Client: The target is the toxin HicA from the Microgenomates group: MSKLPFLKSREVLSLLFACGFEKVCTTGSHIRLRKGKHLVTVAFHSKGSIPVGTLKSIIRQSGLTQEEFFKRKP

The starting minibinder is: SLQRRLLREAKRAARRVARIQDRKLLSEDQIFYHMDNLETEFLYRAHDMYADGLISEAQYERLFQRIAEIFRPIKEAALRRAAAR

Here is the predicted structure of the unmutated complex.
């Protein structure tokens, strides 16, 4: 089992922006981002952390390794 | 089709959560959050179909919107019940 931090959706978005993703549209609470061929969807909530399984899916969608995704983590 | 099967599964899942709400097993906030999490799971399954080359980007966009429409009524009902309290 991977050891992933508990992140809020805003923190996940900040990491994706830092990795070169750009927002392309929003549907309800779901924000879609793109970098090249990679599309990523993040559910934006002001409350609670993103479930670990959801974070794993976001990283997979991004095409980044876990190391690459967290390189700019504070 | 893969798309119709996914949408049928999403509708069934949404209905199951609505029945949980009727039995007051979860608070209104918990229902809203649970529905949003279920919606996300189905959106990610749709994404995987696109990433695997099984559907086009245009088909994925349509599927994305259809999934959102399935979960919207239940999420709105949860909000109305919370407001009526």
């Amino acid at each position: 089992m991977s050891k992933l931090p508990f992140l809020k959706s805003r923190e996940v978005l900040s990491l994706l922006f830092a990795c070169g993703f750009e927002k392309v549209c929003t549907t309800g609470s779901h924000i879609r981002l793109r970098k090249g061929k990679h599309l990523v969807t993040v559910a934006f909530h002001s409350k609670g952390s993103i479930p670990v399984g959801t974070l794993k899916s976001i990283i997979r969608q991004s095409g980044l390794t876990q190391e690459e995704f967290f390189k700019r983590k504070p | 089709s893969l798309q119709r099967r996914l949408l049928r599964e999403a509708k069934r899942a949404a209905r199951r959560v609505a029945r949980i709400q009727d039995r007051k097993l979860l608070s209104e906030d918990q229902i809203f959050y649970h529905m949003d999490n279920l919606e996300t799971e189905f959106l990610y399954r749709a994404h995987d179909m696109y990433a695997d080359g099984l559907i086009s980007e245009a088909q994925y966009e349509r599927l994305f919107q259809r999934i959102a429409e399935i979960f919207r009524p239940i999420k709105e009902a949860a909000l109305r019940r919370a407001a009526a309290r």

Consultant: All structures and all changes in binding discussed here are computed estimates, not measurements.

Client: Is the binder's F64M mutant predicted to bind more tightly or more loosely than the starting design, our reference?

Consultant: Far more loosely, by prediction. Phe64, on binder helix 3, rests against target Thr27 and Thr41. Methionine yields no reliable binding pose, suggesting that a flexible chain poorly replaces the flat ring.

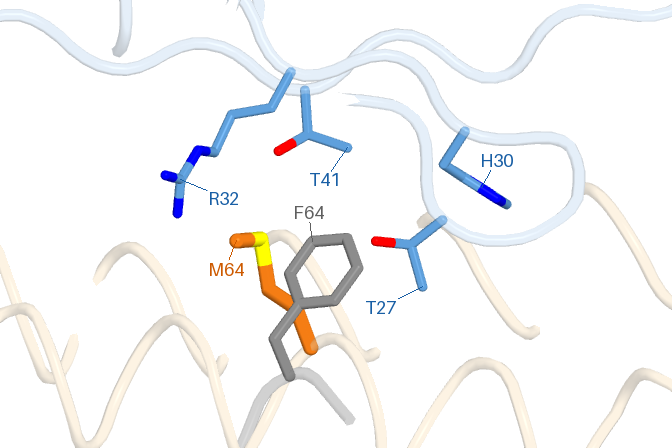
F64M, with the old side chain gray, the new one orange, and target Thr27, His30, Arg32 and Thr41 blue. In every panel, a dashed line is a polar contact in that particular model; the description keeps to bonds found in a majority of the models.

Client: Is E57R with E61Q enhancing, neutral or detrimental?

Consultant: Strongly detrimental to predicted affinity. These helix 3 glutamates form salt bridges with target Arg34 and Arg32, respectively. Reversing one charge and removing the other may explain why no convincing complex emerges.

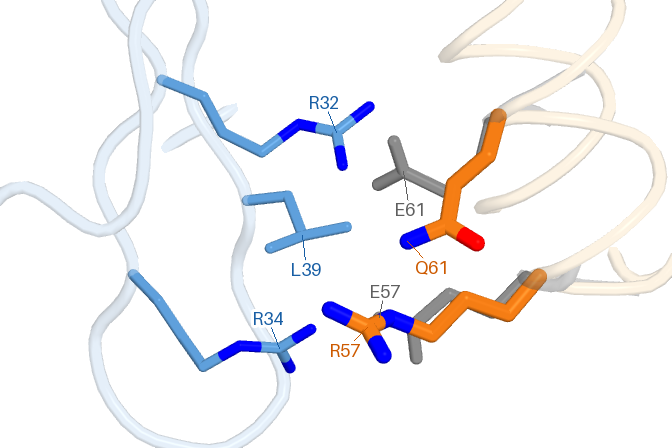
E57R and E61Q overlaid on the reference pose, near target Arg32 and Arg34.

Client: Would Y44F, H47Y and A51S be expected to raise or lower binding?

Consultant: They are predicted to lower it sharply. On binder helix 2, Tyr44 and His47 hydrogen-bond to the target backbone at Thr41 and Leu39, while Ala51 makes no lasting contact. The mutant's placement is uncertain, perhaps because both bonds are disturbed.

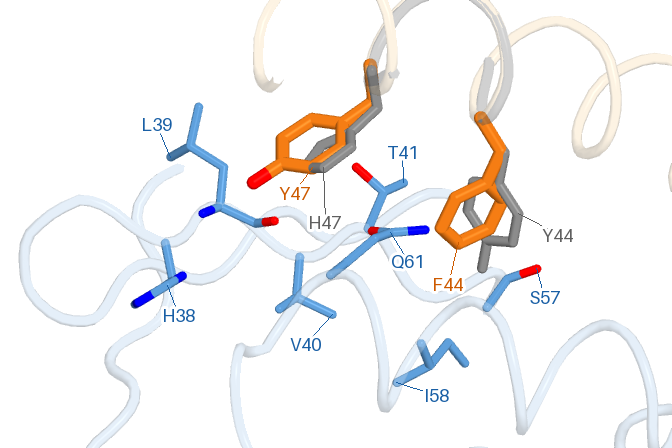
Y44F and H47Y overlaid on the reference pose, near target Leu39, Thr41 and Gln61.

Client: Is predicted binding tighter or looser with D29F, Y33L and F64Y?

Consultant: Much looser, as modelled, with no dependable pose. Only Phe64 of the three steadily touches the target. An added hydroxyl may fit badly there, but the two helix 2 mutations could also contribute.

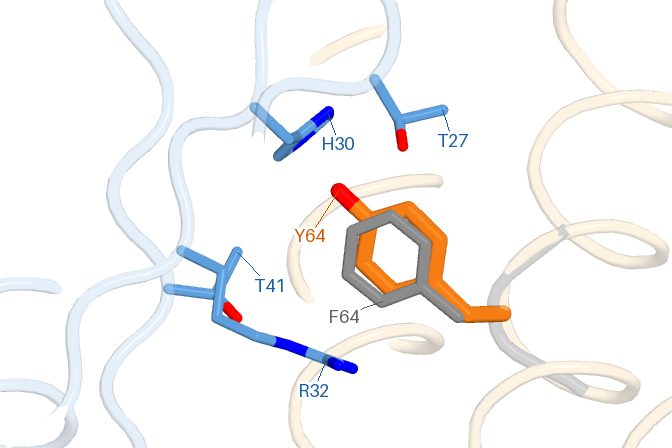
F64Y overlaid on the reference pose, beside target Thr27 and Thr41.

Client: How would you classify D29L with T40I?

Consultant: As highly detrimental in the prediction, which finds no clear binding mode. Binder Asp29 has no regular partner, but Thr40, on helix 2, hydrogen-bonds to target His30. Isoleucine lacks the hydroxyl for that bond.

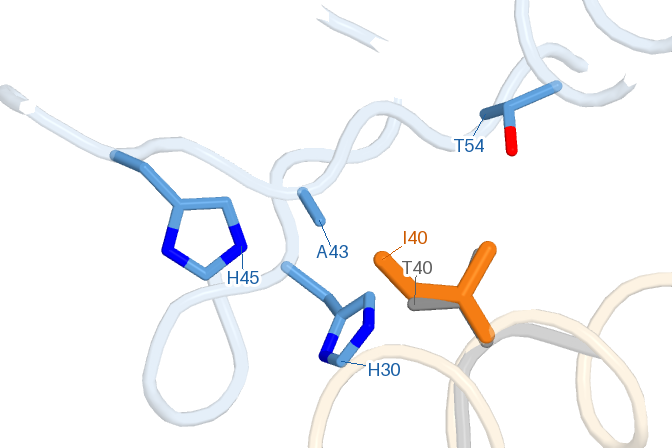
T40I overlaid on the reference pose, beside target His30.

Client: Is T40W with E57M predicted to raise or lower binding?

Consultant: A steep fall is expected, and the pose is unresolved. Bulky tryptophan replaces the small partner of target His30, and uncharged methionine cannot form a salt bridge with target Arg34. Either could be responsible.

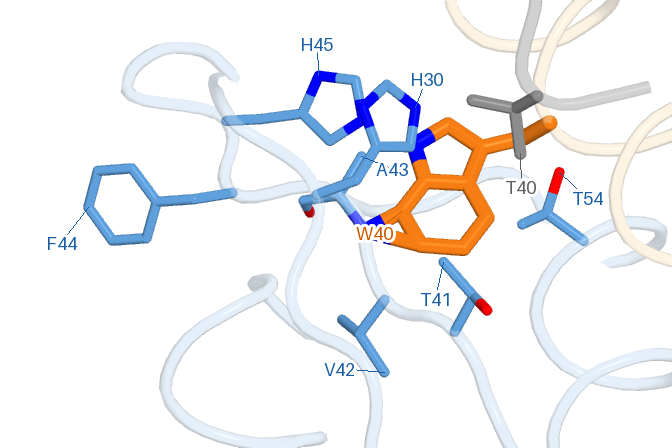
T40W among target His30, Thr41, Ala43 and His45.

Client: Do Y44F, E57K and Y60R tighten or loosen modelled binding?

Consultant: They loosen predicted binding greatly, leaving no trustworthy pose. Binder Tyr44 loses its hydroxyl, lysine may repel target Arg34, and arginine replaces a helix 3 ring that lies against target Leu39.

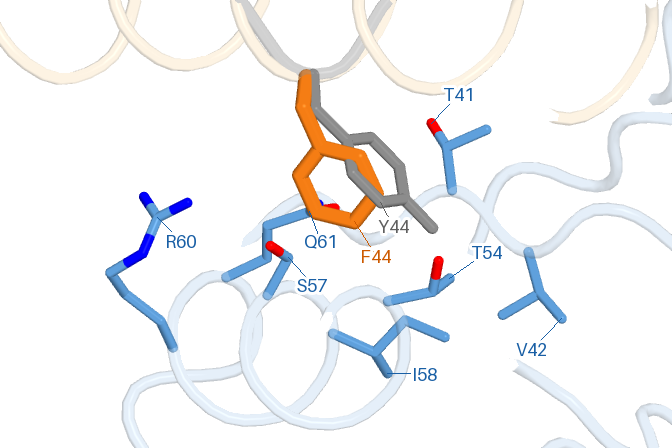
Y44F overlaid on the reference pose, near target Thr41, Thr54, Ser57 and Gln61.

Client: What is the effect of F64M with A68H?

Consultant: Severely detrimental to computed affinity. Binder Ala68, on helix 3, only grazes target Thr27. Histidine there does not rescue F64M, and the complex remains ill-defined.

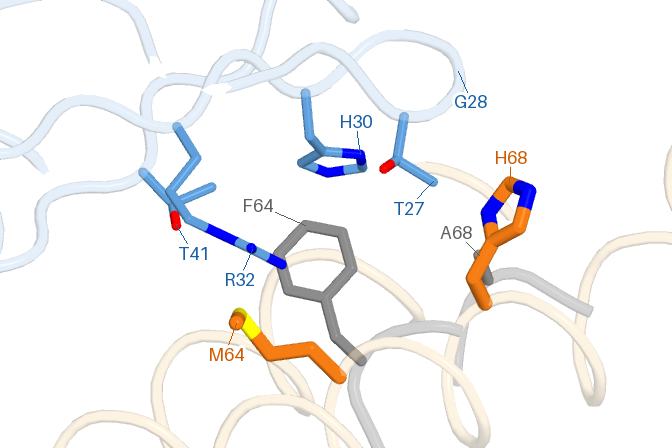
F64M and A68H near target Thr27, Gly28 and Thr41.

Client: Would E28R be expected to raise or lower binding?

Consultant: Raise it, by prediction, so this mutant becomes the reference. Neither side chain at this helix 2 position steadily touches the target, so the contacts do not explain the gain.

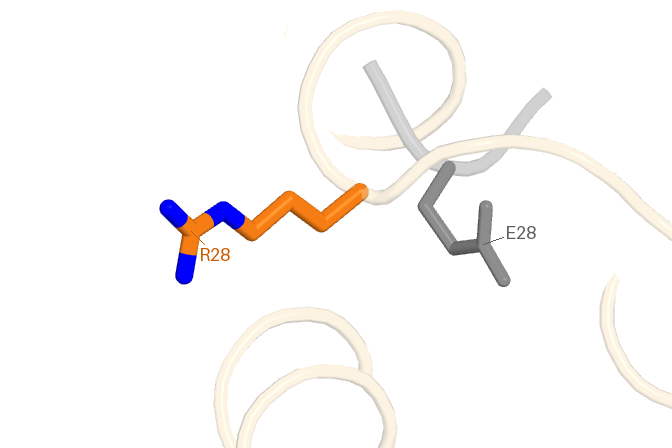
E28R, with no target residue close enough to draw.

Client: Does adding E57Y, Y60V and F64V make computed binding tighter or looser?

Consultant: Far looser, by prediction. Tyrosine lies against target Arg34 without the salt bridge. Binder Val60 scarcely reaches target Leu39, and Val64 keeps target Thr27 but loses Arg32 and Thr41, suggesting that valine is too small. The binder also shifts, its Tyr44 bonding to the target backbone at Ala43 instead of Thr41.

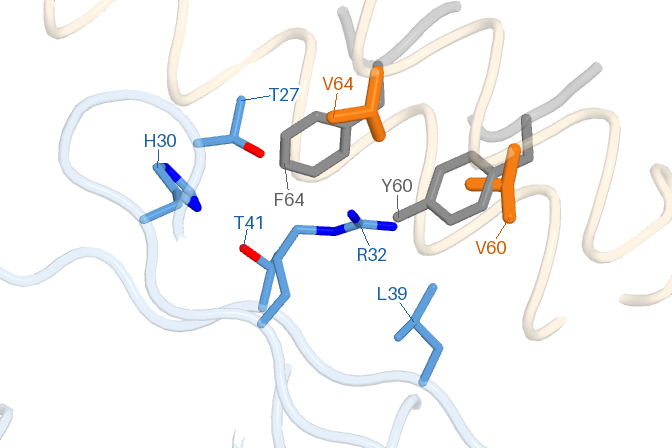
F64V and Y60V near target Thr27, Arg32, Leu39 and Thr41.

Client: Is Y44D enhancing, neutral or detrimental?

Consultant: Very detrimental, as modelled. Besides its backbone hydrogen bond, binder Tyr44 nestles against target Thr41, Thr54, Ser57 and Gln61. Short, charged aspartate probably cannot cover that surface, and no credible pose results.

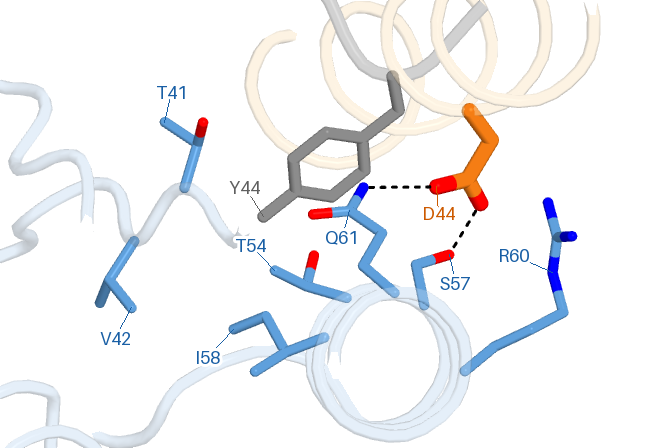
Y44D facing target Thr41, Thr54, Ser57 and Gln61.

Client: Are Y50M and E61I together predicted to raise or lower binding?

Consultant: They are expected to raise it, and both join E28R in the reference. On helix 2, Met50 settles against target Leu39, which tyrosine only brushes, plausibly a better hydrophobic fit. Binder Ile61 leans on target Arg32 in place of the salt bridge, while binder Phe64 loses that arginine. Binder Tyr33 gains a hydrogen bond to the target's Ser49 backbone. Neither mutation can be credited alone.

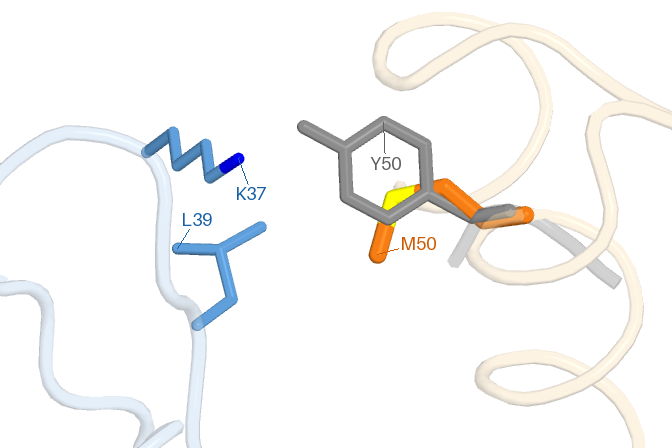
Y50M beside target Lys37 and Leu39.

Client: On this reference, is Y44D expected to bind more tightly or more loosely?

Consultant: More loosely, the prediction says. Binder Asp44 hydrogen-bonds to target Ser57 and Gln61, which here apparently does not repay the loss of tyrosine's packing and backbone bond.

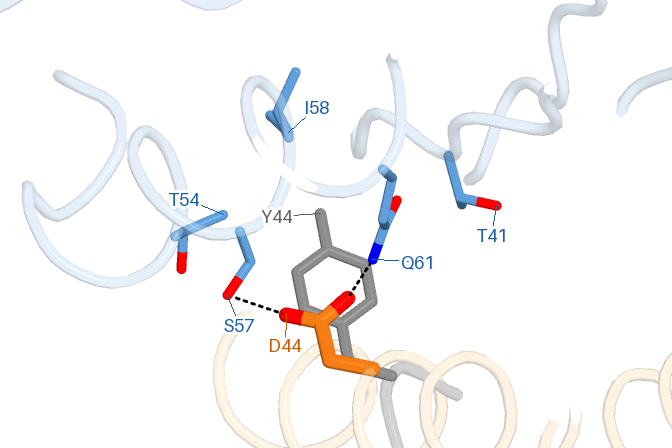
Y44D near target Thr41, Ser57 and Gln61.

Client: How do you classify Y44M, H47F and I61E together?

Consultant: Strongly detrimental to predicted affinity, with no settled pose. I61E restores the original glutamate, but neither methionine nor phenylalanine can reproduce the hydrogen bonds to the target backbone at Thr41 and Leu39, a possible cause.

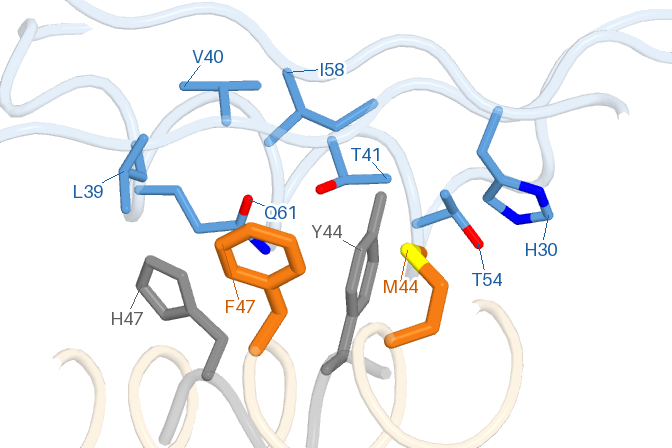
Y44M and H47F near target Leu39, Thr41 and Gln61.

Client: Is D36E expected to raise or lower binding?

Consultant: Lower it, according to the prediction. On helix 2, glutamate keeps aspartate's hydrogen bonds to target Ser29 and His45 and still sits against that histidine. The contacts leave the cost of the longer chain unexplained.

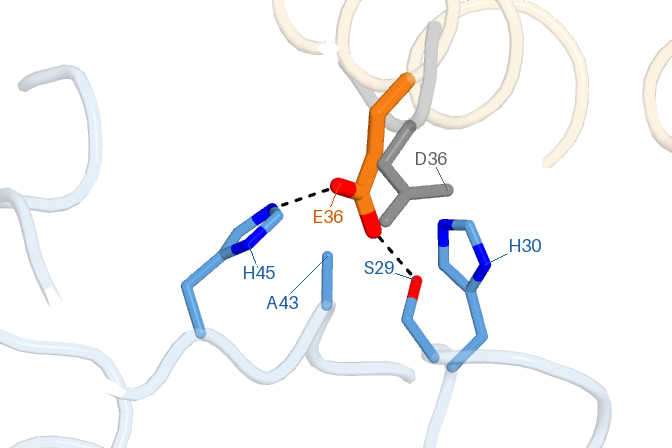
D36E beside target Ser29 and His45.

Client: Is predicted binding tighter or looser with Y33T, E39D and Y44N?

Consultant: Much looser, as computed. Binder Thr33 loses target His45 and Ser49, and binder Asn44 holds only target Gln61, by a hydrogen bond. Binder Asp39 trades packing against target His30 for a hydrogen bond, while binder Thr40 and Asp36 lose theirs to target His30 and His45. The polar network along helix 2 seems to fray.

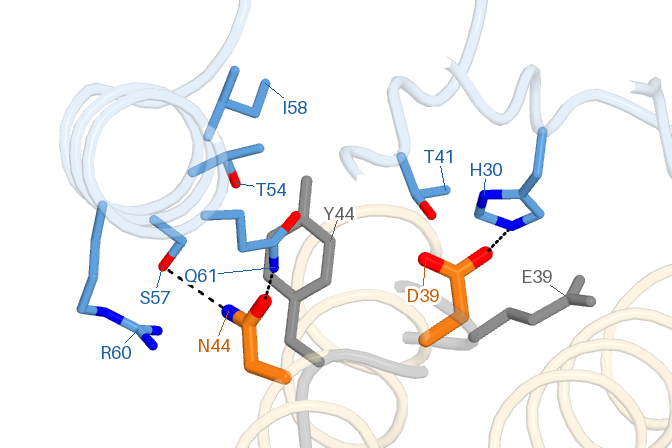
Y44N and E39D near target His30, Thr41 and Gln61.

Client: Is H47N with L54E enhancing, neutral or detrimental?

Consultant: Detrimental, by prediction. Asparagine preserves histidine's contacts with target Gln61 and the Leu39 backbone, and binder loop position 54 has no steady partner either way. Binder Ile61 loses touch with target Arg32, but the cause of the decline is unclear.

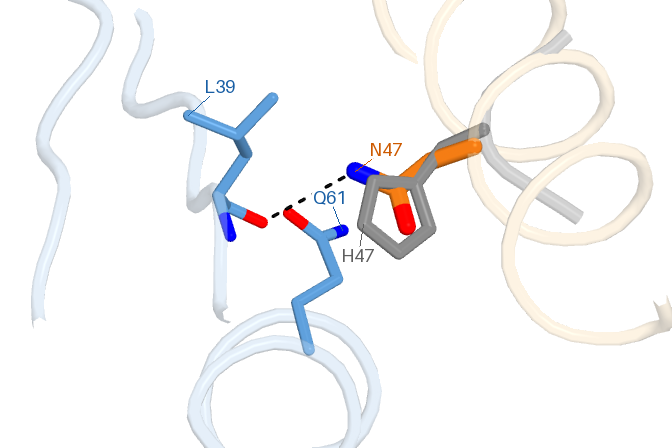
H47N beside target Leu39 and Gln61.

Client: Is L43E with E57R predicted to raise or lower binding?

Consultant: A large drop is expected, with no reliable placement. Glutamate puts a charge where binder Leu43, on helix 2, covers target His30, and arginine probably repels target Arg34, formerly a salt-bridge partner.

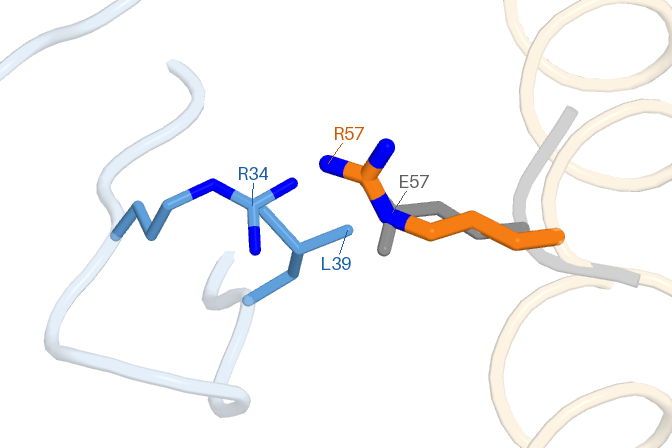
E57R overlaid on the reference pose, near target Arg34 and Leu39.

Client: Do F32S, Y44D and I61E tighten or loosen modelled binding?

Consultant: They tighten predicted binding, and all are kept. Binder Asp44 exchanges tyrosine's broad contact for hydrogen bonds to target Ser57 and Gln61, and binder Glu61 regains its salt bridge with target Arg32. On helix 2, Ser32 only skims target His45, as phenylalanine does. Binder Lys75 gains a hydrogen bond to target Ser29, while binder Met50, Glu57 and Tyr60 come away from target Leu39. Since Y44D alone loses on two references, its effect apparently depends on the accompanying residues.

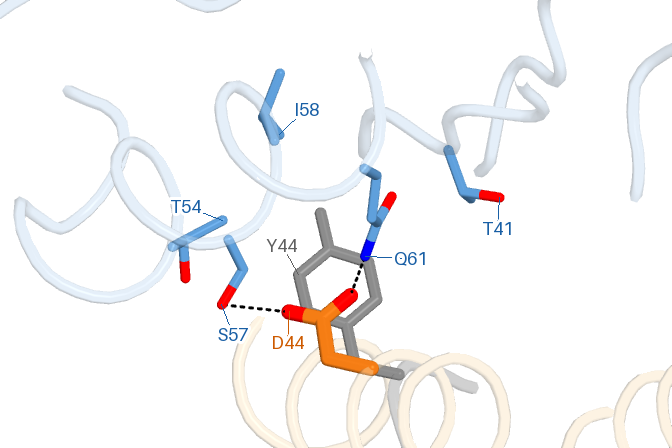
Y44D among target Thr54, Ser57 and Gln61.

Client: Which design is best overall?

Consultant: That mutant, carrying E28R, F32S, Y44D and Y50M, is predicted to bind far better than the start: SLQRRLLREAKRAARRVARIQDRKLLSRDQISYHMDNLETEFLDRAHDMMADGLISEAQYERLFQRIAEIFRPIKEAALRRAAAR

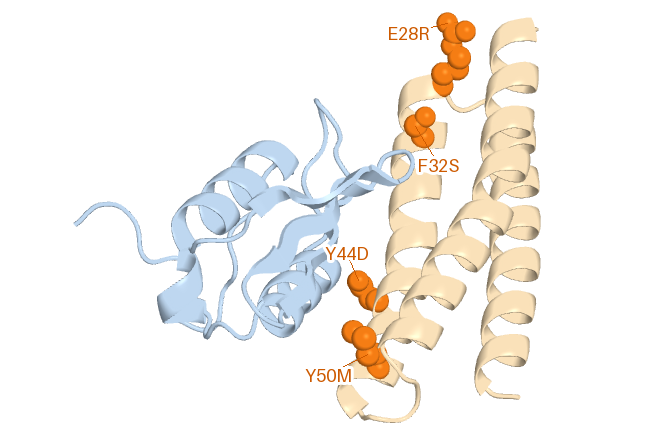
The final complex, with the target pale blue, the binder pale orange and side chains that differ from the start as orange spheres.

Client: What does this target want from a binder?

Consultant: The predictions favor acidic side chains opposite its arginines: binder Asp48, Glu57 and Glu61 pair with target Arg60, Arg34 and Arg32. Every mutant replacing Glu57 fares much worse, though always alongside other mutations, whereas position 61 can also accommodate isoleucine.

Around target His30 and His45, they favor binder Tyr33, the shorter aspartate at 36, a small hydrogen-bonding Thr40, and packing from Glu39 and Leu43. Binder His47 holds the target's Leu39 backbone, and Phe64 supplies a ring against target Thr27, Arg32 and Thr41. Binder position 44 suits a hydrogen-bonding residue: tyrosine, or aspartate in the company of Ser32, Met50 and Glu61. Binder Arg28 helps without any steady contact.

They argue against positive charge facing target Arg34, methionine at binder position 64, lengthening Asp36, and introducing Y44D on its own.